Designing a minibinder against a bacterial archease domain

The target was an archease domain-containing protein from Bacteria.

Target sequence: MKKAFETIDHTADIGIIVYGADVKELFSNAALGLFSLITEPESIEDKLQFNLKVRSEDADGLLVEWLNELIYFFDAKHLLFNRCDIERLTDNELNATCHGEGFDPMRHKITRGVKAATYHMLKLEKDREGYTAQVIFDI

Starting binder: MERRIYAIAVAYFRTGDPALKRELEELAQEGPELEAVVRAVRRVGLWSPRVNPGFDAIKDAYYAYRENETPETARELLRLMLEAAR

Computed backbone of the complex, before any changes:
């Protein structure tokens, strides 16, 4: 079984390479990868759930906007997610249920600031074994 | 429709042509066309260099738009993106 993601750290570039057997799993694992850059995923407890909806013109845009929606929820609503279940995913829309909790400075150590997911060196590819994506973040 | 708007946004960011900027602004009055212009220009802006001096202001305007999605907040976000993204 392929690992869900791995991190990329090239001097000034921070990113993830994400894997999934299908596109929904890829997007779920991308969310896990993002929050692993922000904090220790194991410190996040499954206490609350939120419904998220994202639109874009194609799959590349949908992936970037998905990750930026998650960054928005962290930055603006102070939420950390440890699991995002993709309920519906088309070429143009994504609906997800994300699970986690509010940021607690006594329990959560923030290891990085992430400003945005970008299109820089973006890859989203399909092969026999499933999907692979690369996303670079602005920090 | 959204593809055409995206193509106009790409051309504007490559050339700086004020006529293209004006065309985007004329499309971006309200409703679905405004939302399509915002999405297209935002997509072009997210190709921006890793260090963009205007990025923090754009992010603040984006969050303001997300907290209160009105034509006014959308157009302010658009104004900043058109000024800053290259």
């Amino acid at each position: 079984m392929k690992k869900a993601f791995e991190t990329i750290d090239h001097t000034a570039d921070i990113g993830i390479i994400v894997y999934g057997a299908d596109v929904k799993e890829l997007f779920s694992n991308a969310a896990l990868g993002l929050f692993s850059l922000i904090t220790e995923p194991e410190s996040i407890e499954d206490k609350l759930q939120f419904n998220l909806k994202v639109r874009s013109e194609d799959a590349d845009g949908l992936l970037v906007e998905w990750l930026n929606e998650l960054i928005y929820f962290f930055d603006a609503k102070h939420l950390l997610f440890n699991r995002c279940d993709i309920e519906r995913l088309t070429d143009n829309e994504l609906n997800a249920t994300c699970h986690g909790e509010g940021f607690d400075p006594m329990r959560h150590k923030i290891t990085r600031g992430v400003k945005a997911a970008t299109y820089h060196m973006l890859k989203l590819e399909k092969d026999r074994e499933g999907y692979t994506a690369q996303v670079i973040f602005d920090i | 429709m959204e593809r055409r708007i995206y193509a106009i946004a790409v051309a504007y960011f490559r050339t700086g042509d004020p006529a293209l900027k004006r065309e985007l602004e004329e499309l971006a009055q309200e409703g679905p066309e405004l939302e399509a212009v915002v999405r297209a220009v935002r997509r072009v802006g997210l190709w921006s260099p890793r260090v963009n001096p205007g990025f923090d202001a754009i992010k603040d305007a984006y969050y303001a738009y997300r907290e209160n999605e009105t034509p006014e907040t959308a157009r302010e976000l658009l104004r900043l993106m058109l000024e800053a993204a290259r």

Nothing was tested in the laboratory, so every structure and every effect on binding is a model's prediction.

Predicted binding by the R3A/D56L variant probably trailed that of the starting design. The binder's Arg3, in helix 1, had only grazed target Glu57, but Asp56, in helix 4, had formed a salt bridge with target Lys115. Neither replacement kept a steady contact. Leucine cannot pair with a charge, and the lost bridge may have outweighed new packing between binder Pro49 and target His120.

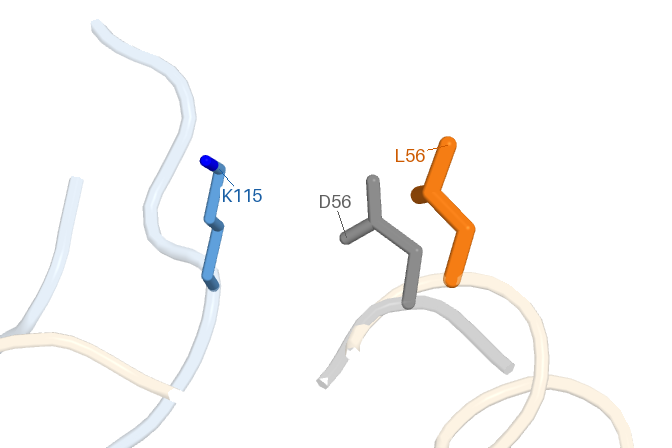
D56L beside target Lys115, with the old side chain gray, the new one orange and the target blue. Only one of the repeated predictions is pictured each time, with dashes for its possible hydrogen bonds; a bond that most other predictions lack is treated as absent in the text.

With R50Q/K59L, predicted affinity improved. Binder loop residue 50 exchanged a salt bridge to target Asp13 for light contact with His120 and Asp138. In helix 4, Lys59 had bridged to target Asp75 and hydrogen-bonded to the Lys115 backbone, whereas leucine packed against Lys115, perhaps suiting its long aliphatic stem. Giving up salt bridges was evidently not always costly. This variant became the best design so far.

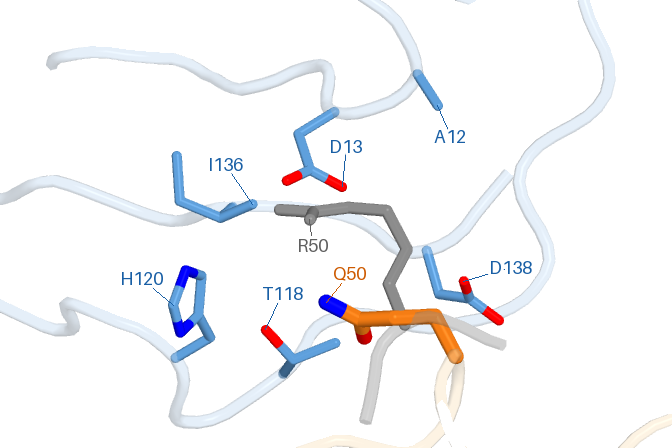
R50Q with target Asp13, His120 and Asp138.

For G54A/L59K, the model expected binding to fall sharply. Binder position 54, in helix 4, made no steady contact as either glycine or alanine. Lys59 regained its bonds to target Asp75 and the Lys115 backbone, so the contacts did not explain the drop. Partly burying a charge may have been costly, or the added methyl may have strained the binder.

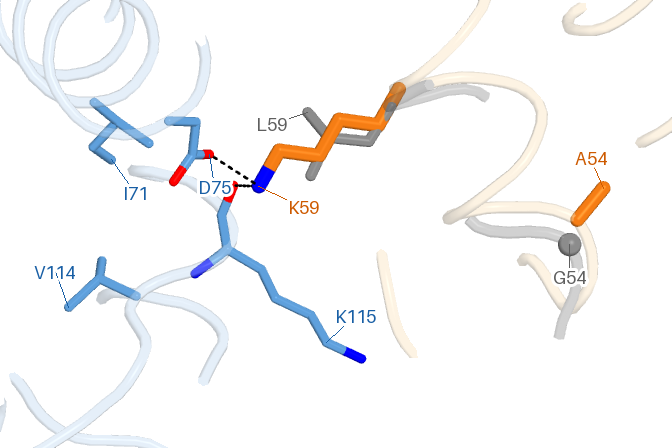
L59K and G54A with target Ile71, Asp75, Val114 and Lys115.

Variant L59F/R66F was modelled as a badly compromised binder, with no reliable placement on the target. In binder helix 4, Leu59 had packed on target Lys115, while Arg66 had paired with Glu69 and lain against Tyr72. Phenylalanine could have crowded the first site and could not supply the charge at the second.

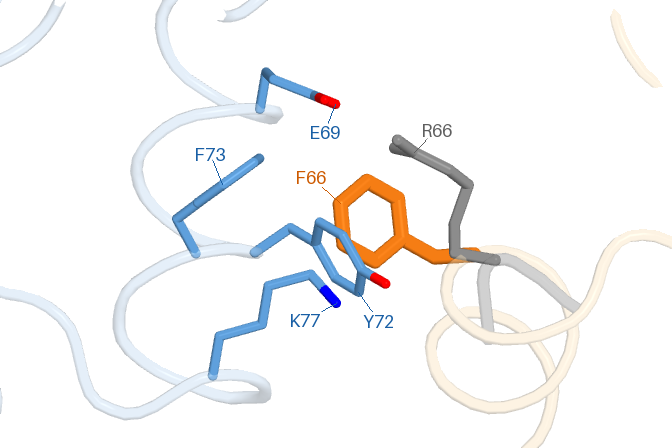
R66F overlaid on the earlier pose, near target Glu69 and Tyr72.

With R43Q/F55V included, the binder was predicted to greatly underperform the best design so far. Its Arg43, in helix 3, had bridged to target Asp58 and packed on Tyr119, and its Phe55, in helix 4, had covered Lys115 and Ala116. The variant could not be placed with confidence. Valine's smaller surface and poorer fit to a helix offered one possible reason.

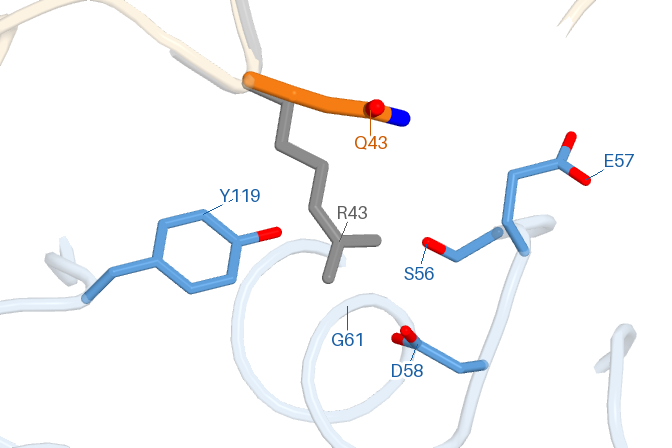
R43Q overlaid on the earlier pose, near target Asp58 and Tyr119.

E2N/R43M was predicted to be highly beneficial for binding. Asn2, in the binder's N-terminal loop, made no steady contact but removed a negative charge from beside target Glu57. Met43 gave up the bridge to target Asp58 and still packed on Tyr119, a good partner for its flexible, nonpolar side chain. The binder shifted: its Leu46 and Trp47 left Tyr119, while its Tyr6 reached target Glu57 and its Arg39 reached Ser56 and Glu57. Either substitution could have driven the gain. Both were carried forward with R50Q/K59L in the new best design so far.

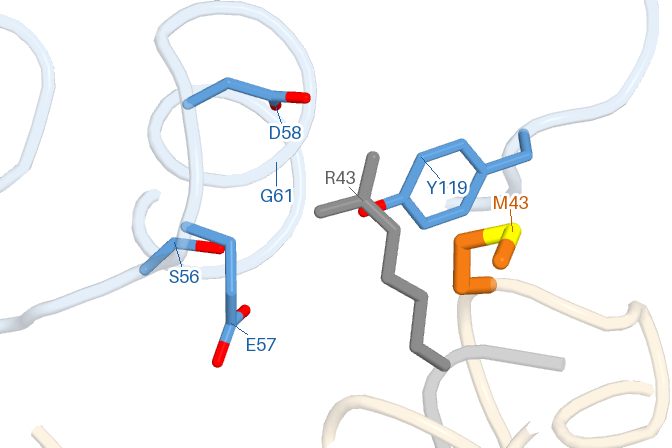
R43M with target Ser56, Glu57, Asp58 and Tyr119.

Modelled binding by the N2E/P49S variant fell far behind that of the best design so far. Binder Glu2 made no steady contact, and Ser49 lost the packing that the loop proline had made on target Asp138. The pose moved, bringing binder Met43 against target Ser56 and taking Arg39 away from Ser56 and Glu57. A looser loop or renewed charge repulsion could have been responsible.

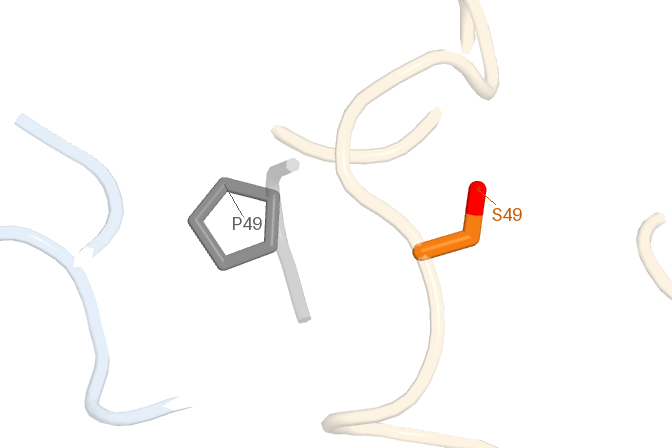
P49S with the old binder overlaid on the new pose and no target residue close enough to draw.

With R39H/E67D, predicted affinity was severely compromised, and no dependable pose emerged. Binder Arg39, in helix 3, had packed on target Ser56, Glu57 and Glu65 and formed a salt bridge with Glu57. Binder Glu67, in helix 4, had bonded to target Tyr72 and Lys77. Histidine is shorter and mostly neutral, and aspartate keeps the charge with less reach, so either might have fallen short.

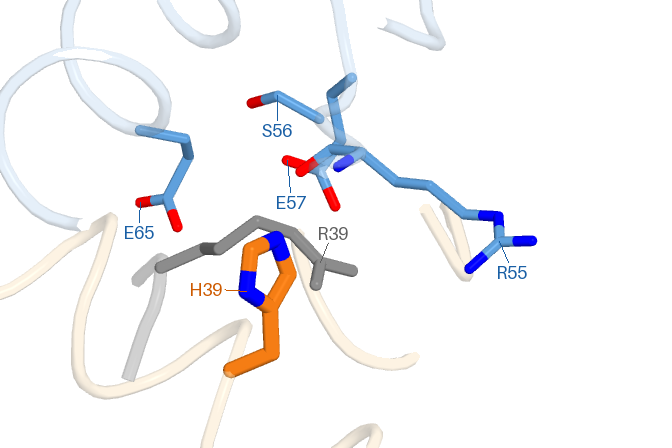
R39H overlaid on the earlier pose, near target Ser56, Glu57 and Glu65.

For S48G/R66L, the model expected a steep fall in binding and found no convincing complex. Glycine removed the hydroxyl from the binder's loop residue Ser48, which had hydrogen-bonded to target Asp138. Leucine at binder position 66 might still have packed on target Tyr72, but could not pair with Glu69.

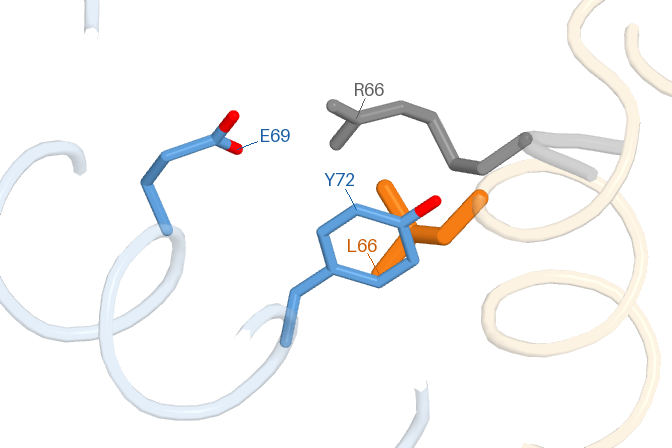
R66L overlaid on the earlier pose, near target Glu69 and Tyr72.

Variant Y6R/R39Q behaved in the model as a weaker binder. Arg6, in binder helix 1, kept tyrosine's packing on target Glu57 and added a salt bridge, and binder Arg3 also paired with Glu57. Gln39 stayed on target Glu65 and hydrogen-bonded to the Arg55 backbone but left Ser56 and Glu57, while binder Gln50 lost its packing on Asp138. The new bridges from helix 1 apparently did not make up for these losses.

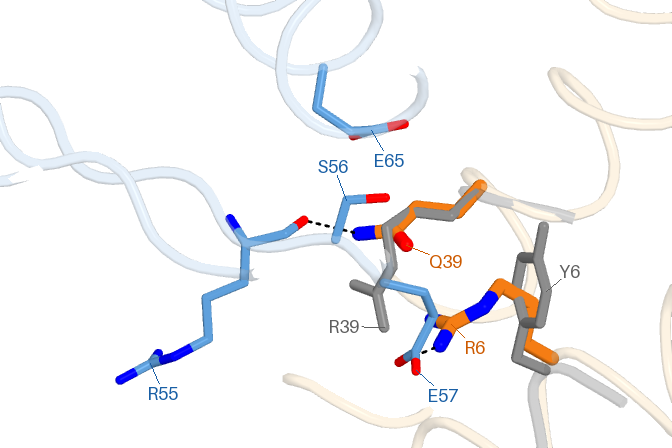
R39Q and Y6R with target Arg55, Ser56, Glu57 and Glu65.

Carrying Q50D/Y62A, the binder was expected to do much worse than the best design so far. No trustworthy pose was found. Binder Gln50 had packed on target Asp138, which an aspartate would probably repel. Binder Tyr62, in helix 4, had only brushed target Glu69, though its ring may have supported the binder's own fold.

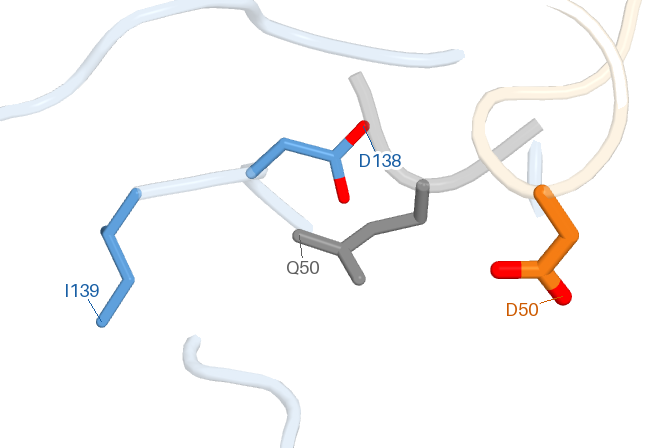
Q50D overlaid on the earlier pose, near target Asp138 and Ile139.

Q50R/Y62N was predicted to be strongly detrimental to binding, again leaving the pose uncertain. Repulsion from target Asp138 could not account for this, since binder position 50 was now positive, and arginine had been accommodated there in the starting design. Suspicion therefore fell partly on the loss of binder Tyr62, shared with the previous variant.

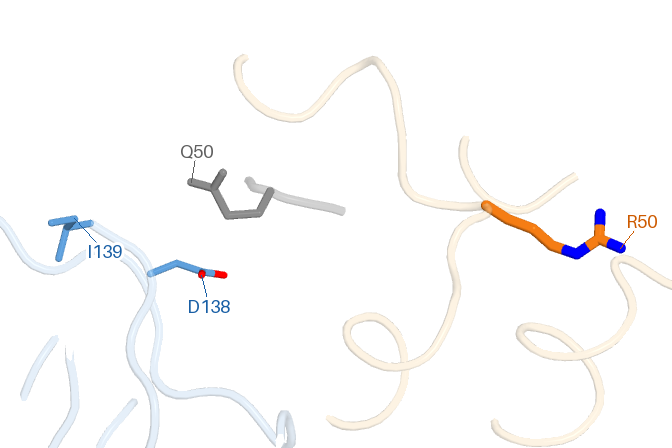
Q50R overlaid on the earlier pose, near target Asp138 and Ile139.

Predicted binding by the F55K/R66Q variant lagged far behind that of the best design so far, with no settled pose. Lysine put a positive charge where binder Phe55 had packed on target Lys115, inviting repulsion. Glutamine at binder position 66 could offer hydrogen bonds to target Glu69, but no salt bridge.

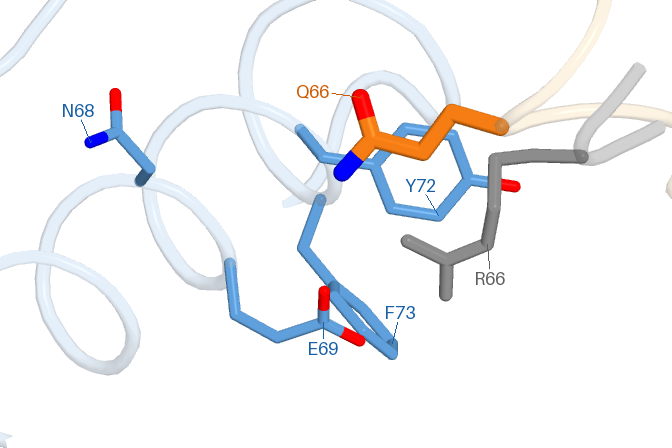
R66Q overlaid on the earlier pose, near target Glu69 and Tyr72.

With M43R/P49L, computed affinity dropped heavily. Binder Arg43 recovered its bridge to target Asp58 and still packed on Tyr119, while Leu49 only skimmed Asp138. The binder shifted, its Trp47 returning to Tyr119 as its Tyr6 and Arg39 lost their packing on target Glu57. This partial return to the older arrangement suggested that position 43 helped set the pose, although the missing proline could also have contributed.

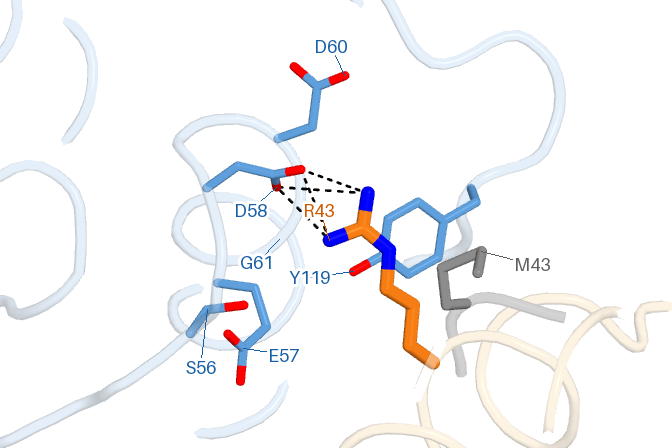
M43R with target Glu57, Asp58 and Tyr119.

For R39E/F55L, the model expected binding to weaken greatly and could not place the binder reliably. Glutamate reversed the charge of binder Arg39 beside target Glu57 and Glu65, probably turning attraction into repulsion. Leucine kept binder position 55 nonpolar but offered target Lys115 no aromatic face.

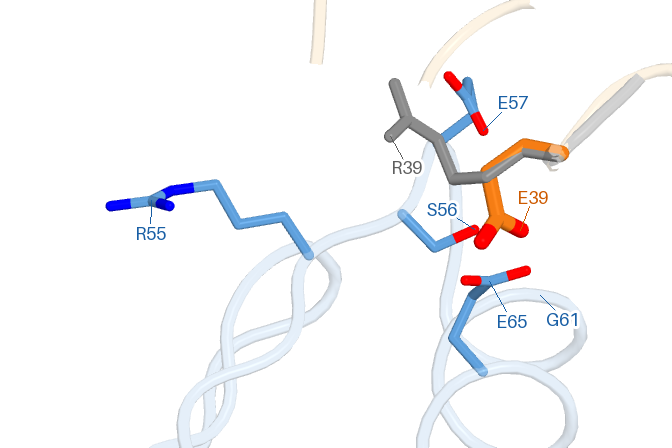
R39E overlaid on the earlier pose, near target Ser56, Glu57 and Glu65.

Variant R42E/D56E was modelled as a far poorer binder with no well-defined pose. Binder Arg42, in helix 3, had bridged to target Glu65 and packed on Asn68 and Tyr119. Reversing that charge seemed the likelier cause, since Glu56 retained the charge with which binder Asp56 had paired with target Lys115.

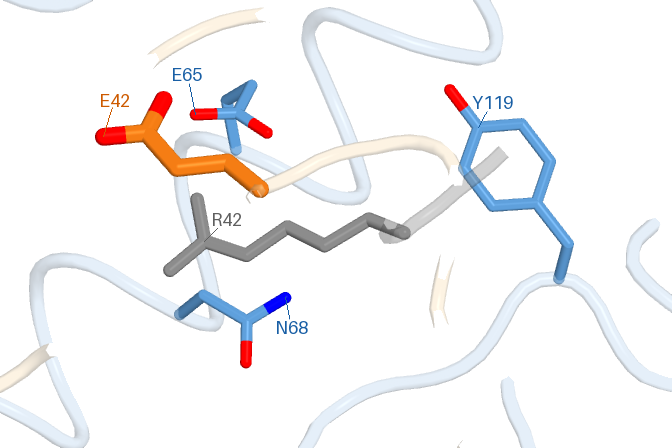
R42E overlaid on the earlier pose, near target Glu65, Asn68 and Tyr119.

With P49E/Y62F present, the binder was predicted to fall well short of the best design so far, and its placement was unresolved. Glutamate replaced the rigid binder Pro49 with a flexible acid next to target Asp138, a probable mismatch. Phenylalanine at binder position 62, near target Glu69, removed only a hydroxyl, but its effect could not be separated out.

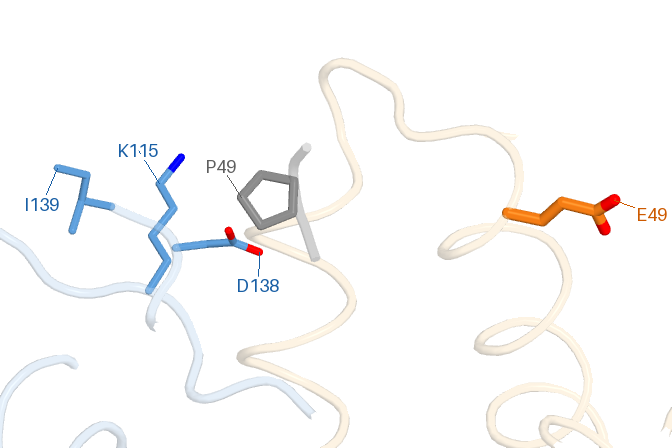
P49E overlaid on the earlier pose, near target Lys115, Asp138 and Ile139.

R42Y/E67D was expected to be very damaging to binding, and it gave no credible complex. Tyrosine might have packed like binder Arg42, but could not form its salt bridge with target Glu65. The shorter Asp67 on the binder may also have struggled to reach target Tyr72 and Lys77.

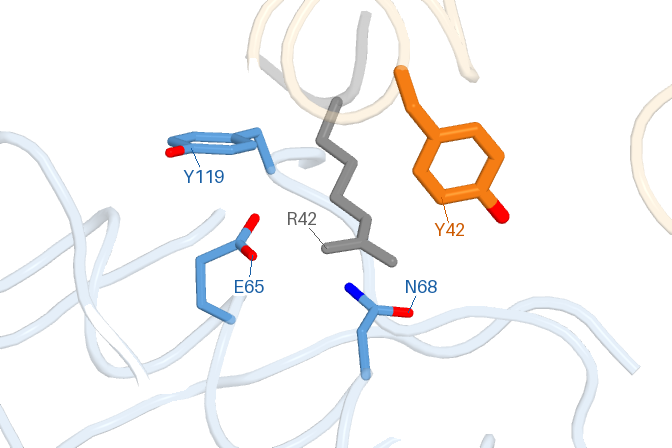
R42Y overlaid on the earlier pose, near target Glu65, Asn68 and Tyr119.

The best design overall carried E2N/R43M/R50Q/K59L. It was predicted to bind far better than the starting design, through a confidently modelled interface.

Final binder: MNRRIYAIAVAYFRTGDPALKRELEELAQEGPELEAVVRAVRMVGLWSPQVNPGFDAILDAYYAYRENETPETARELLRLMLEAAR

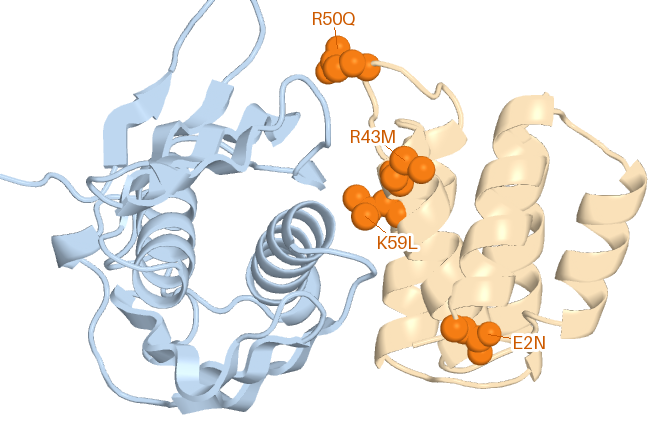
The final complex, with the target pale blue, the binder pale orange and side chains that differ from the start as orange spheres.

Substitutions always came in pairs, so preferences at single positions remained inferences. On the binder's helix 3, the predictions favored long positive side chains, Arg39 and Arg42, against target Glu57 and Glu65, with nonpolar Met43 on Tyr119. Binder Met1, Arg3 and Tyr6 also gathered around target Glu57, and a neutral residue was preferred at position 2. In the binder's loop, uncharged Ser48, Pro49 and Gln50 suited target Asp138.

On binder helix 4, the predictions favored aromatic Phe55 and acidic Asp56 at target Lys115, Arg66 at Glu69 and Tyr72, and the full reach of Glu67 toward Tyr72 and Lys77. Binder Tyr63, never substituted, packed on target Tyr72, Asp75 and Ala76 and hydrogen-bonded to Asp75. Leu59 and Tyr62 appeared worth keeping despite little direct contact in the final complex.

The predictions argued against putting acids beside target Glu57, Glu65 or Asp138, putting a positive charge against Lys115, or replacing binder Pro49. They also gave no reason to chase every salt bridge, since both predicted gains came in variants that gave some up.